Designing a minibinder against a MOSC domain-containing protein

The binder covers a patch of helices and loops on a MOSC domain-containing protein from Gammaproteobacteria, a surface that mixes charged, polar and nonpolar residues.

Target sequence: MSLYVAGLAVYPLKSAAGIRVEEARLTPWGLEWDRRWMLVDDQGCFVTQRQMARMALLRVSVENGILQVAAPDMPLLSAIPVDPTALVVTVWSDRVQACTVSAAADEWFTRFLGKSVRLVFFPQSSHRTVDPAWAGTGHCTSFSDGFPLLVTSTSGMDALSELWGKSVDWLRFRPNIVIGGSDQAFAEDDWSKLQINGTNLALVKPCSRCVIPSIDPATSNKDKGFLEMLASVRRQSDGKVYLGQNAIIVSELVEKNTWIHSGDAVSVLASRCKG

Starting binder, 94 residues: MTREERRAEIRARLRELRRELSGSHDRRVVILAQAMRGQLRTADDPEERRKIAEEMFKMMRKVVEEFPEERKETGEEYLRLLLELVLSGDDDDF

Predicted structure:
Amino acid sequence: MSLYVAGLAVYPLKSAAGIRVEEARLTPWGLEWDRRWMLVDDQGCFVTQRQMARMALLRVSVENGILQVAAPDMPLLSAIPVDPTALVVTVWSDRVQACTVSAAADEWFTRFLGKSVRLVFFPQSSHRTVDPAWAGTGHCTSFSDGFPLLVTSTSGMDALSELWGKSVDWLRFRPNIVIGGSDQAFAEDDWSKLQINGTNLALVKPCSRCVIPSIDPATSNKDKGFLEMLASVRRQSDGKVYLGQNAIIVSELVEKNTWIHSGDAVSVLASRCKG
Amino acid sequence: MTREERRAEIRARLRELRRELSGSHDRRVVILAQAMRGQLRTADDPEERRKIAEEMFKMMRKVVEEFPEERKETGEEYLRLLLELVLSGDDDDF
Repeated sequence: MSLYVAGLAVYPLKSAAGIRVEEARLTPWGLEWDRRWMLVDDQGCFVTQRQMARMALLRVSVENGILQVAAPDMPLLSAIPVDPTALVVTVWSDRVQACTVSAAADEWFTRFLGKSVRLVFFPQSSHRTVDPAWAGTGHCTSFSDGFPLLVTSTSGMDALSELWGKSVDWLRFRPNIVIGGSDQAFAEDDWSKLQINGTNLALVKPCSRCVIPSIDPATSNKDKGFLEMLASVRRQSDGKVYLGQNAIIVSELVEKNTWIHSGDAVSVLASRCKG
Repeated sequence: MTREERRAEIRARLRELRRELSGSHDRRVVILAQAMRGQLRTADDPEERRKIAEEMFKMMRKVVEEFPEERKETGEEYLRLLLELVLSGDDDDF
């Protein structure tokens, strides 16, 4: 089976639209710039598409370390830091040291979303530990849901597209790395360790899915029946619905030169055994 | 014939049937079987495994019922052999 990188994406602002890329640098937090910015409410708690589907309309890029944001009927935002101040924010069950960006950015997002929010940044000096029960010690992430990387397969998307009756865009599941070349639906469930361009990844925890995949990434509309279709094939014995595998980097990174490219060959170094 | 020999014979026949079922609407039954395999591999409790199989075979039977008449025998043979494999062991290699 000739496996390859079929797609790459980064999500610099948590819950905003993703950026398809042809190459990405690996960092200790995952793909460079992935989930380095986040919106929080007035209590410092993270905000996602789950509460505010319009976040899917936020189009972002990163230029010289500065987040650029576009949205319907809004001027372009260049989120230049102004007197960054440390604060503790909450993402899921984690309390994380972050810093402010600017009052102008906060006002911009508040206007677009219709609710008071702040833009925060995960600085290089911050630390957020991946749950050692799943990953062992020594692994970190940024404002992700808990892991630095999410891996899916084209074979899973092809299966869903057949059942749905139309093409399922893999961006619905917000993966960082999409693997092609397998004819087995949801093939990533069988992999425990991969090698891509000399870097080893461990696939350590199935990714549970919520309402977000039902939101069309192009329109922000919820597709009625999508979650029912997904659940029909992906609900597990614990009652939860799973698609994709959370992953960590388990080899040493050579700082500037650790890149993944679309088309890179992928080797399965270890598979999961039955029972 | 031993249990292991029968299971190997069934897997070989299922591979042939999957090739016959690779067109258009026929793929749905194969996709559902692959999903069932994944669900069974994560369930250790025999009662949970039985419930998974019951629900998934119900869905697969509905798909086969929608096959054109000339392909219904192929679909039915696929389900019959798949069920025999699932019932004959804890091993979900199919």

Every structure and effect described here is computed rather than measured. Each trial alters the incumbent, the best design so far, and every swap is in the binder.

Problem 1. V86, in binder helix 4, has no steady contact with the target. Is V86A predicted to bind at least as well as the incumbent?

Solution. Yes, it roughly matches it, but is not adopted. Alanine makes no steady contact either, so this position probably matters little to the interface.

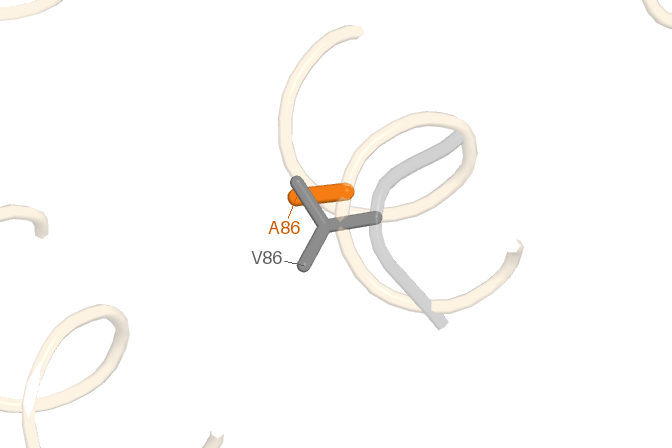
V86A has no target residue near enough to draw; close-ups show old side chains in gray, new ones in orange and target residues in blue. The close-ups each come from a single predicted structure, whose polar contacts are dashed; the text goes by what most predictions agree on, which may be fewer bonds.

Problem 2. D92 sits in a binder loop without a lasting target contact. Does D92Q make the modelled association less stable?

Solution. No, predicted stability is about the same, and the incumbent stays. Glutamine also finds no regular partner, suggesting that this negative charge is dispensable.

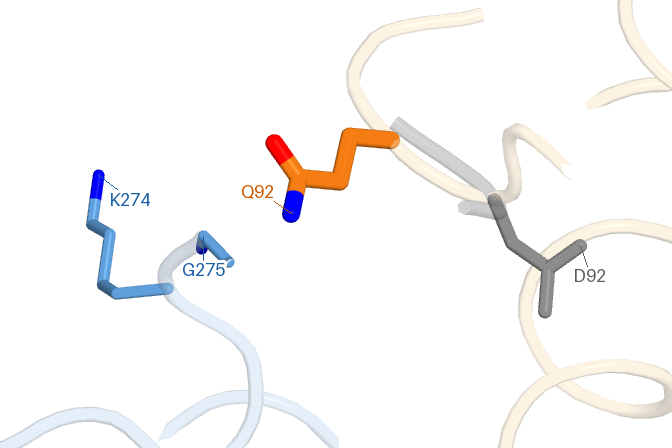
D92Q with target K274 and G275, the old binder laid onto the new pose.

Problem 3. R37, in binder helix 2, forms a salt bridge with target D190. Would R37K be an upgrade for predicted binding?

Solution. No, a downgrade, and the variant cannot be placed reliably on the target. Lysine keeps the positive charge, so the bridge may depend on arginine's longer reach and forked hydrogen-bonding tip.

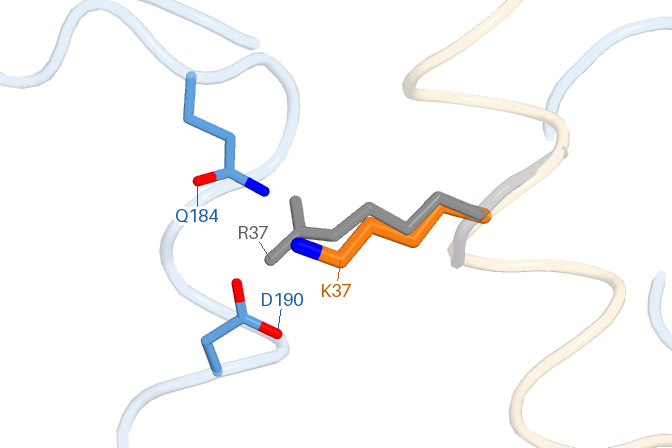
R37K with target Q184 and D190.

Problem 4. In binder helix 2, R27 forms a salt bridge with target E162, while R41 forms one with target D190 and rests against K274. What is the call on R27K/R41D: keep, cut or indifferent?

Solution. Cut; predicted binding worsens, and the pose is uncertain. Aspartate may repel target D190, and lysine may pair less well with E162, but their effects cannot be separated.

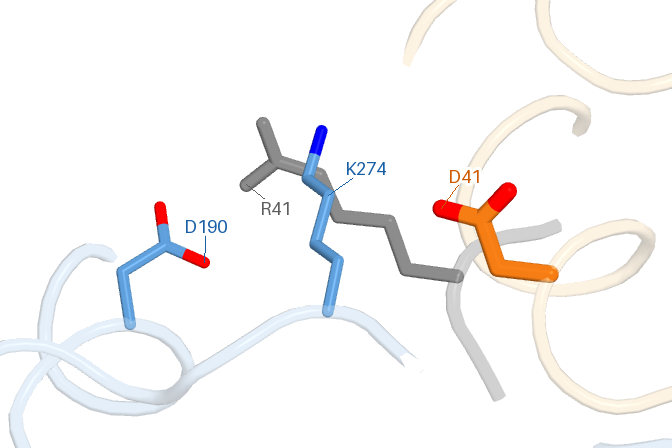
R41D with target D190 and K274.

Problem 5. R27E changes only the binder arginine paired with target E162. Should it have priority when choosing binders to make?

Solution. No, expected binding falls. No dependable pose emerges, but the charge reversal plausibly turns attraction to target E162 into repulsion.

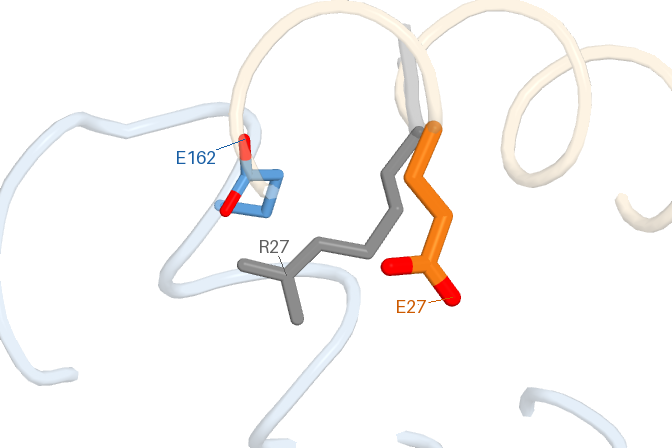
R27E with target E162, the variant laid onto the earlier design's pose.

Problem 6. G38, in binder helix 2, only grazes target Q236. Does G38H clear the bar set by the incumbent?

Solution. Yes, its predicted binding is far better, and it becomes the incumbent. Histidine hydrogen-bonds to the backbone of target A185 and F186 and lies against F186 and D189. Binder R28 also gains contact with target L163. The ring appears to fill space that glycine leaves empty, bringing polar nitrogens within reach of the target loop's backbone.

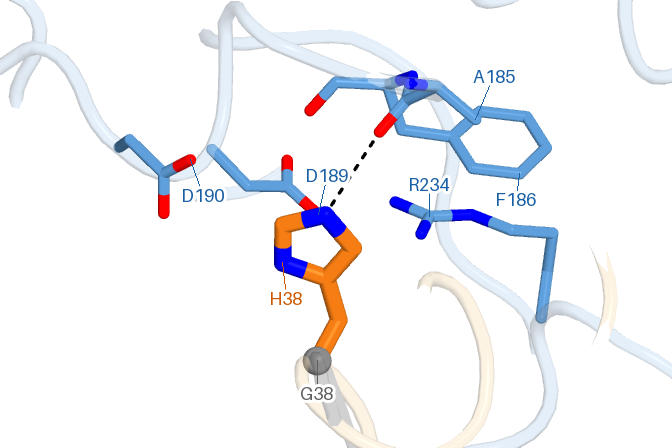
G38H with target A185, F186, D189, D190 and R234.

Problem 7. Q34, in binder helix 2, nestles against target Q184 and A185, hydrogen-bonding to the former and to the latter's backbone. Does Q34L destabilize the modelled association?

Solution. Yes, greatly, and no trustworthy pose remains. Leucine has similar bulk but its side chain cannot hydrogen-bond, which suggests that this loop needs a polar partner.

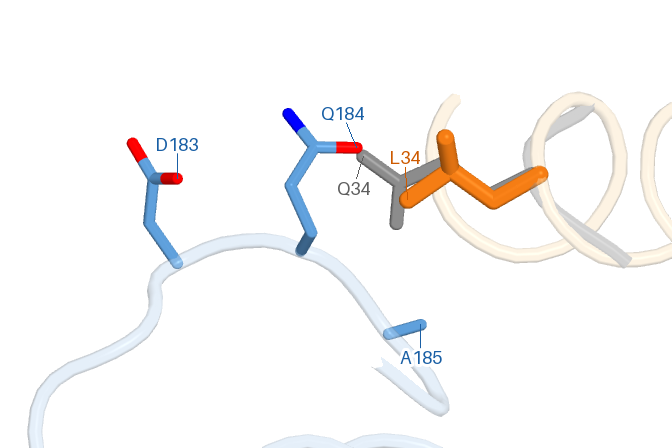
Q34L with target D183, Q184 and A185, the variant laid onto the earlier design's pose.

Problem 8. R28, in binder helix 2, leans on target E162 and L163. Suppose R28Y is swapped in: is that an upgrade?

Solution. No, it is a large predicted downgrade, with the binder's placement in doubt. A rigid ring may fit poorly where flexible arginine lies along the target helix, and a positive charge near E162 is also lost.

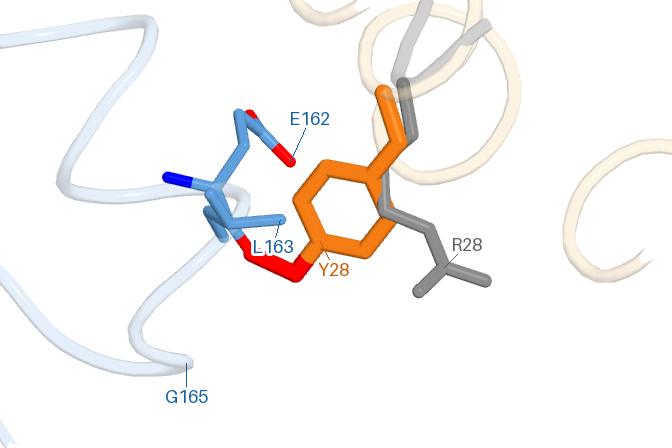
R28Y with target E162, L163 and G165.

Problem 9. T42, in binder helix 2, hydrogen-bonds through its backbone to target S237. Is T42H one to keep, cut or regard with indifference?

Solution. Cut; computed binding worsens sharply, leaving no reliable pose. Histidine could in principle make the same backbone bond, so its bulk beside the target loop is a likelier cause.

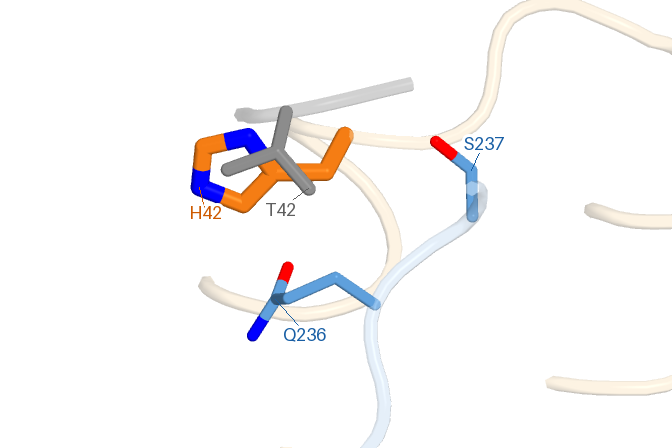
T42H with target Q236 and S237.

Problem 10. Binder T42 has that backbone bond to target S237, and M56, in binder helix 3, just brushes target S232. Does T42S/M56Q deserve priority?

Solution. Yes, predicted binding rises, and both swaps join G38H in the incumbent. Serine retains the backbone bond, fits against target Q236, and adds hydrogen bonds to Q236, S237 and the S237 backbone. Glutamine bonds to the backbone of target S232. Elsewhere, binder L32 meets target L163, and the backbone of binder R41 bonds to target K274. Better polar pairing probably explains the gain, though neither swap can be credited alone.

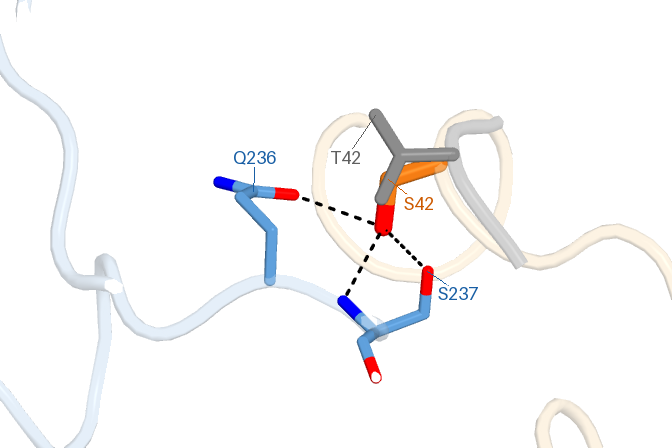
T42S with target Q236 and S237.

Problem 11. In binder helix 2, L40 scarcely reaches target K274, while S42 hydrogen-bonds to target Q236 and S237. Is L40D/S42K at least as good as the incumbent?

Solution. No, predicted binding falls far short. Aspartate takes up contacts and hydrogen bonds with target Q236 and S237, while lysine only skims S237. Binder Q34, H38 and R41 lose hydrogen bonds to target Q184, F186 and R272, respectively. The helix seems to shift, gaining local bonds at the expense of others; either swap could be responsible.

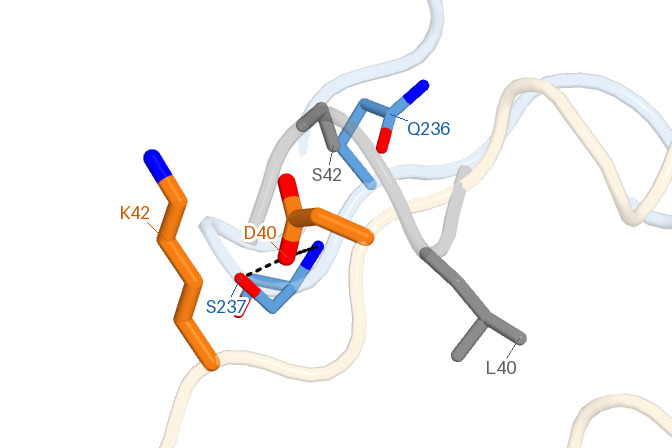
L40D/S42K with target Q236 and S237, the old binder laid onto the new pose.

Problem 12. R49, in binder helix 3, sits near target K274, which is also positive. Does R49L make the modelled complex less stable?

Solution. No, predicted stability hardly changes, and the incumbent stands. Leucine has no steady target contact. Any relief from repulsion may be offset by other changes, including lost hydrogen bonds from binder R41 and S42 to target K274 and S237.

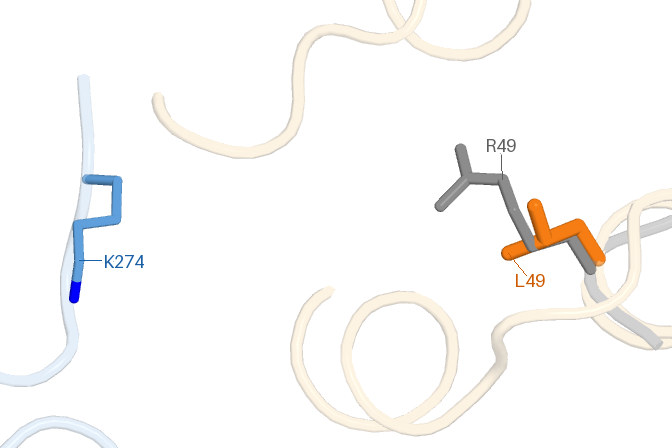
R49L with target K274.

Problem 13. Binder R41 now hydrogen-bonds to the backbone of target R272 and both touches and bonds to K274. A43, in the loop after binder helix 2, has only glancing contact with target S237 and K274. Would R41A/A43F be an upgrade?

Solution. No, a steep downgrade in predicted binding. Phenylalanine settles against target Q236 and S237, but A41 holds no steady contact, and binder H38 and S42 lose hydrogen bonds to target F186 and S237. Removing arginine, crowding the loop, or both could explain this.

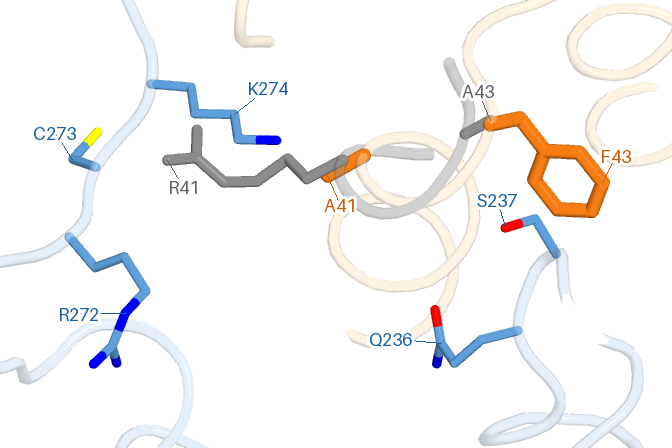
R41A/A43F with target Q236, S237, R272, C273 and K274.

Problem 14. With T42S/M56Q in place, binder R28 still lies against target E162 and L163. What is the call on R28Y in this setting: keep, cut or indifferent?

Solution. Cut; expected binding is again much worse and the pose unresolved. The repeat suggests a local mismatch that the added contacts elsewhere cannot make up for.

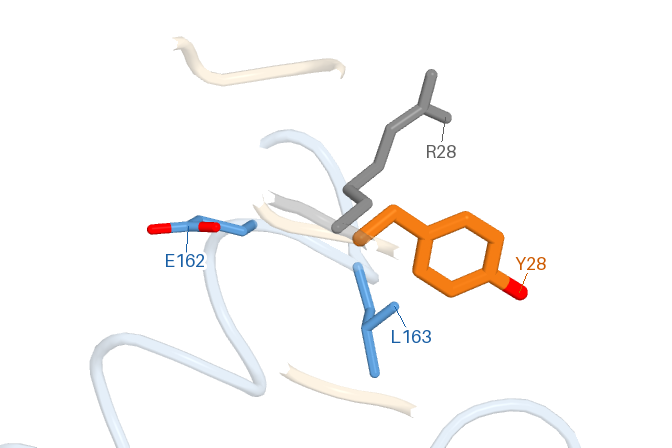
R28Y with target E162 and L163.

Problem 15. Binder Q34 still hydrogen-bonds to target Q184 and the A185 backbone. Should Q34I be prioritized?

Solution. No, predicted binding drops steeply, with no convincing placement. Isoleucine fares as poorly as leucine despite its different branching, which points to the missing amide as the shared cause.

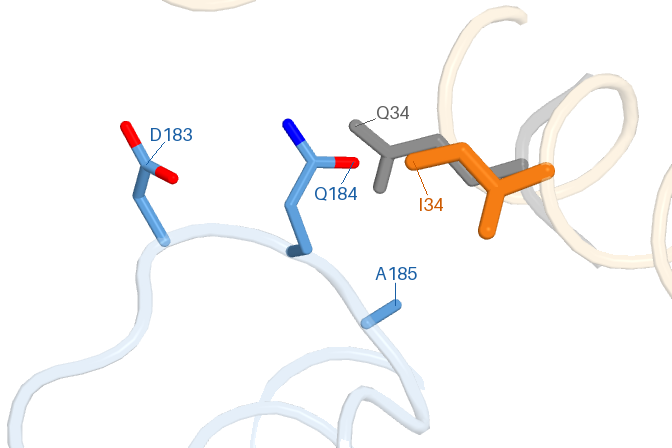
Q34I with target D183, Q184 and A185.

The best design overall is G38H/T42S/M56Q, which has a confidently modelled interface and is predicted to bind far better than the start.

Final sequence: MTREERRAEIRARLRELRRELSGSHDRRVVILAQAMRHQLRSADDPEERRKIAEEQFKMMRKVVEEFPEERKETGEEYLRLLLELVLSGDDDDF

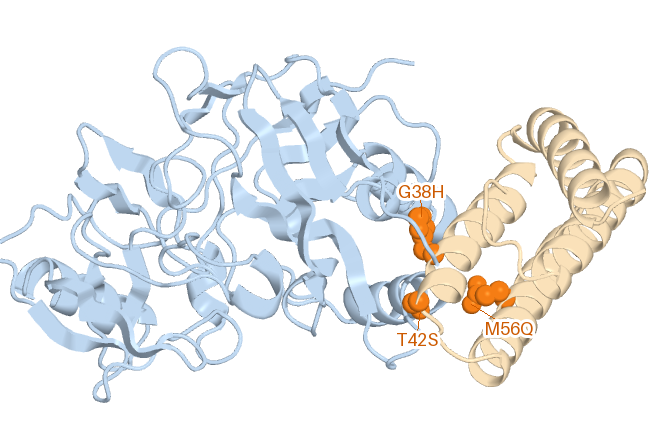
The final complex, with the target pale blue, the binder pale orange and the side chains changed by G38H/T42S/M56Q as orange spheres.

The predictions favor a binder whose helix 2 carries the interface. They prefer arginine at 27 and 37 for salt bridges to target E162 and D190, and at 28 to lie along target E162 and L163. Glutamine at 34 and histidine at 38 supply hydrogen bonds to the target's Q184–F186 loop. On evidence from paired swaps only, they also favor arginine at 41 beside target R272 and K274, small polar serine at 42 beside target Q236 and S237, and glutamine at 56 facing target S232. Binder I31, L32, A35 and M59 provide nonpolar packing, though no trial tests them.

The predictions argue against charge reversal at 27, tyrosine at 28, branched nonpolar residues at 34, lysine at 37 and bulky residues at 42. They also disfavor new contacts that come at the cost of the hydrogen bonds already running along helix 2.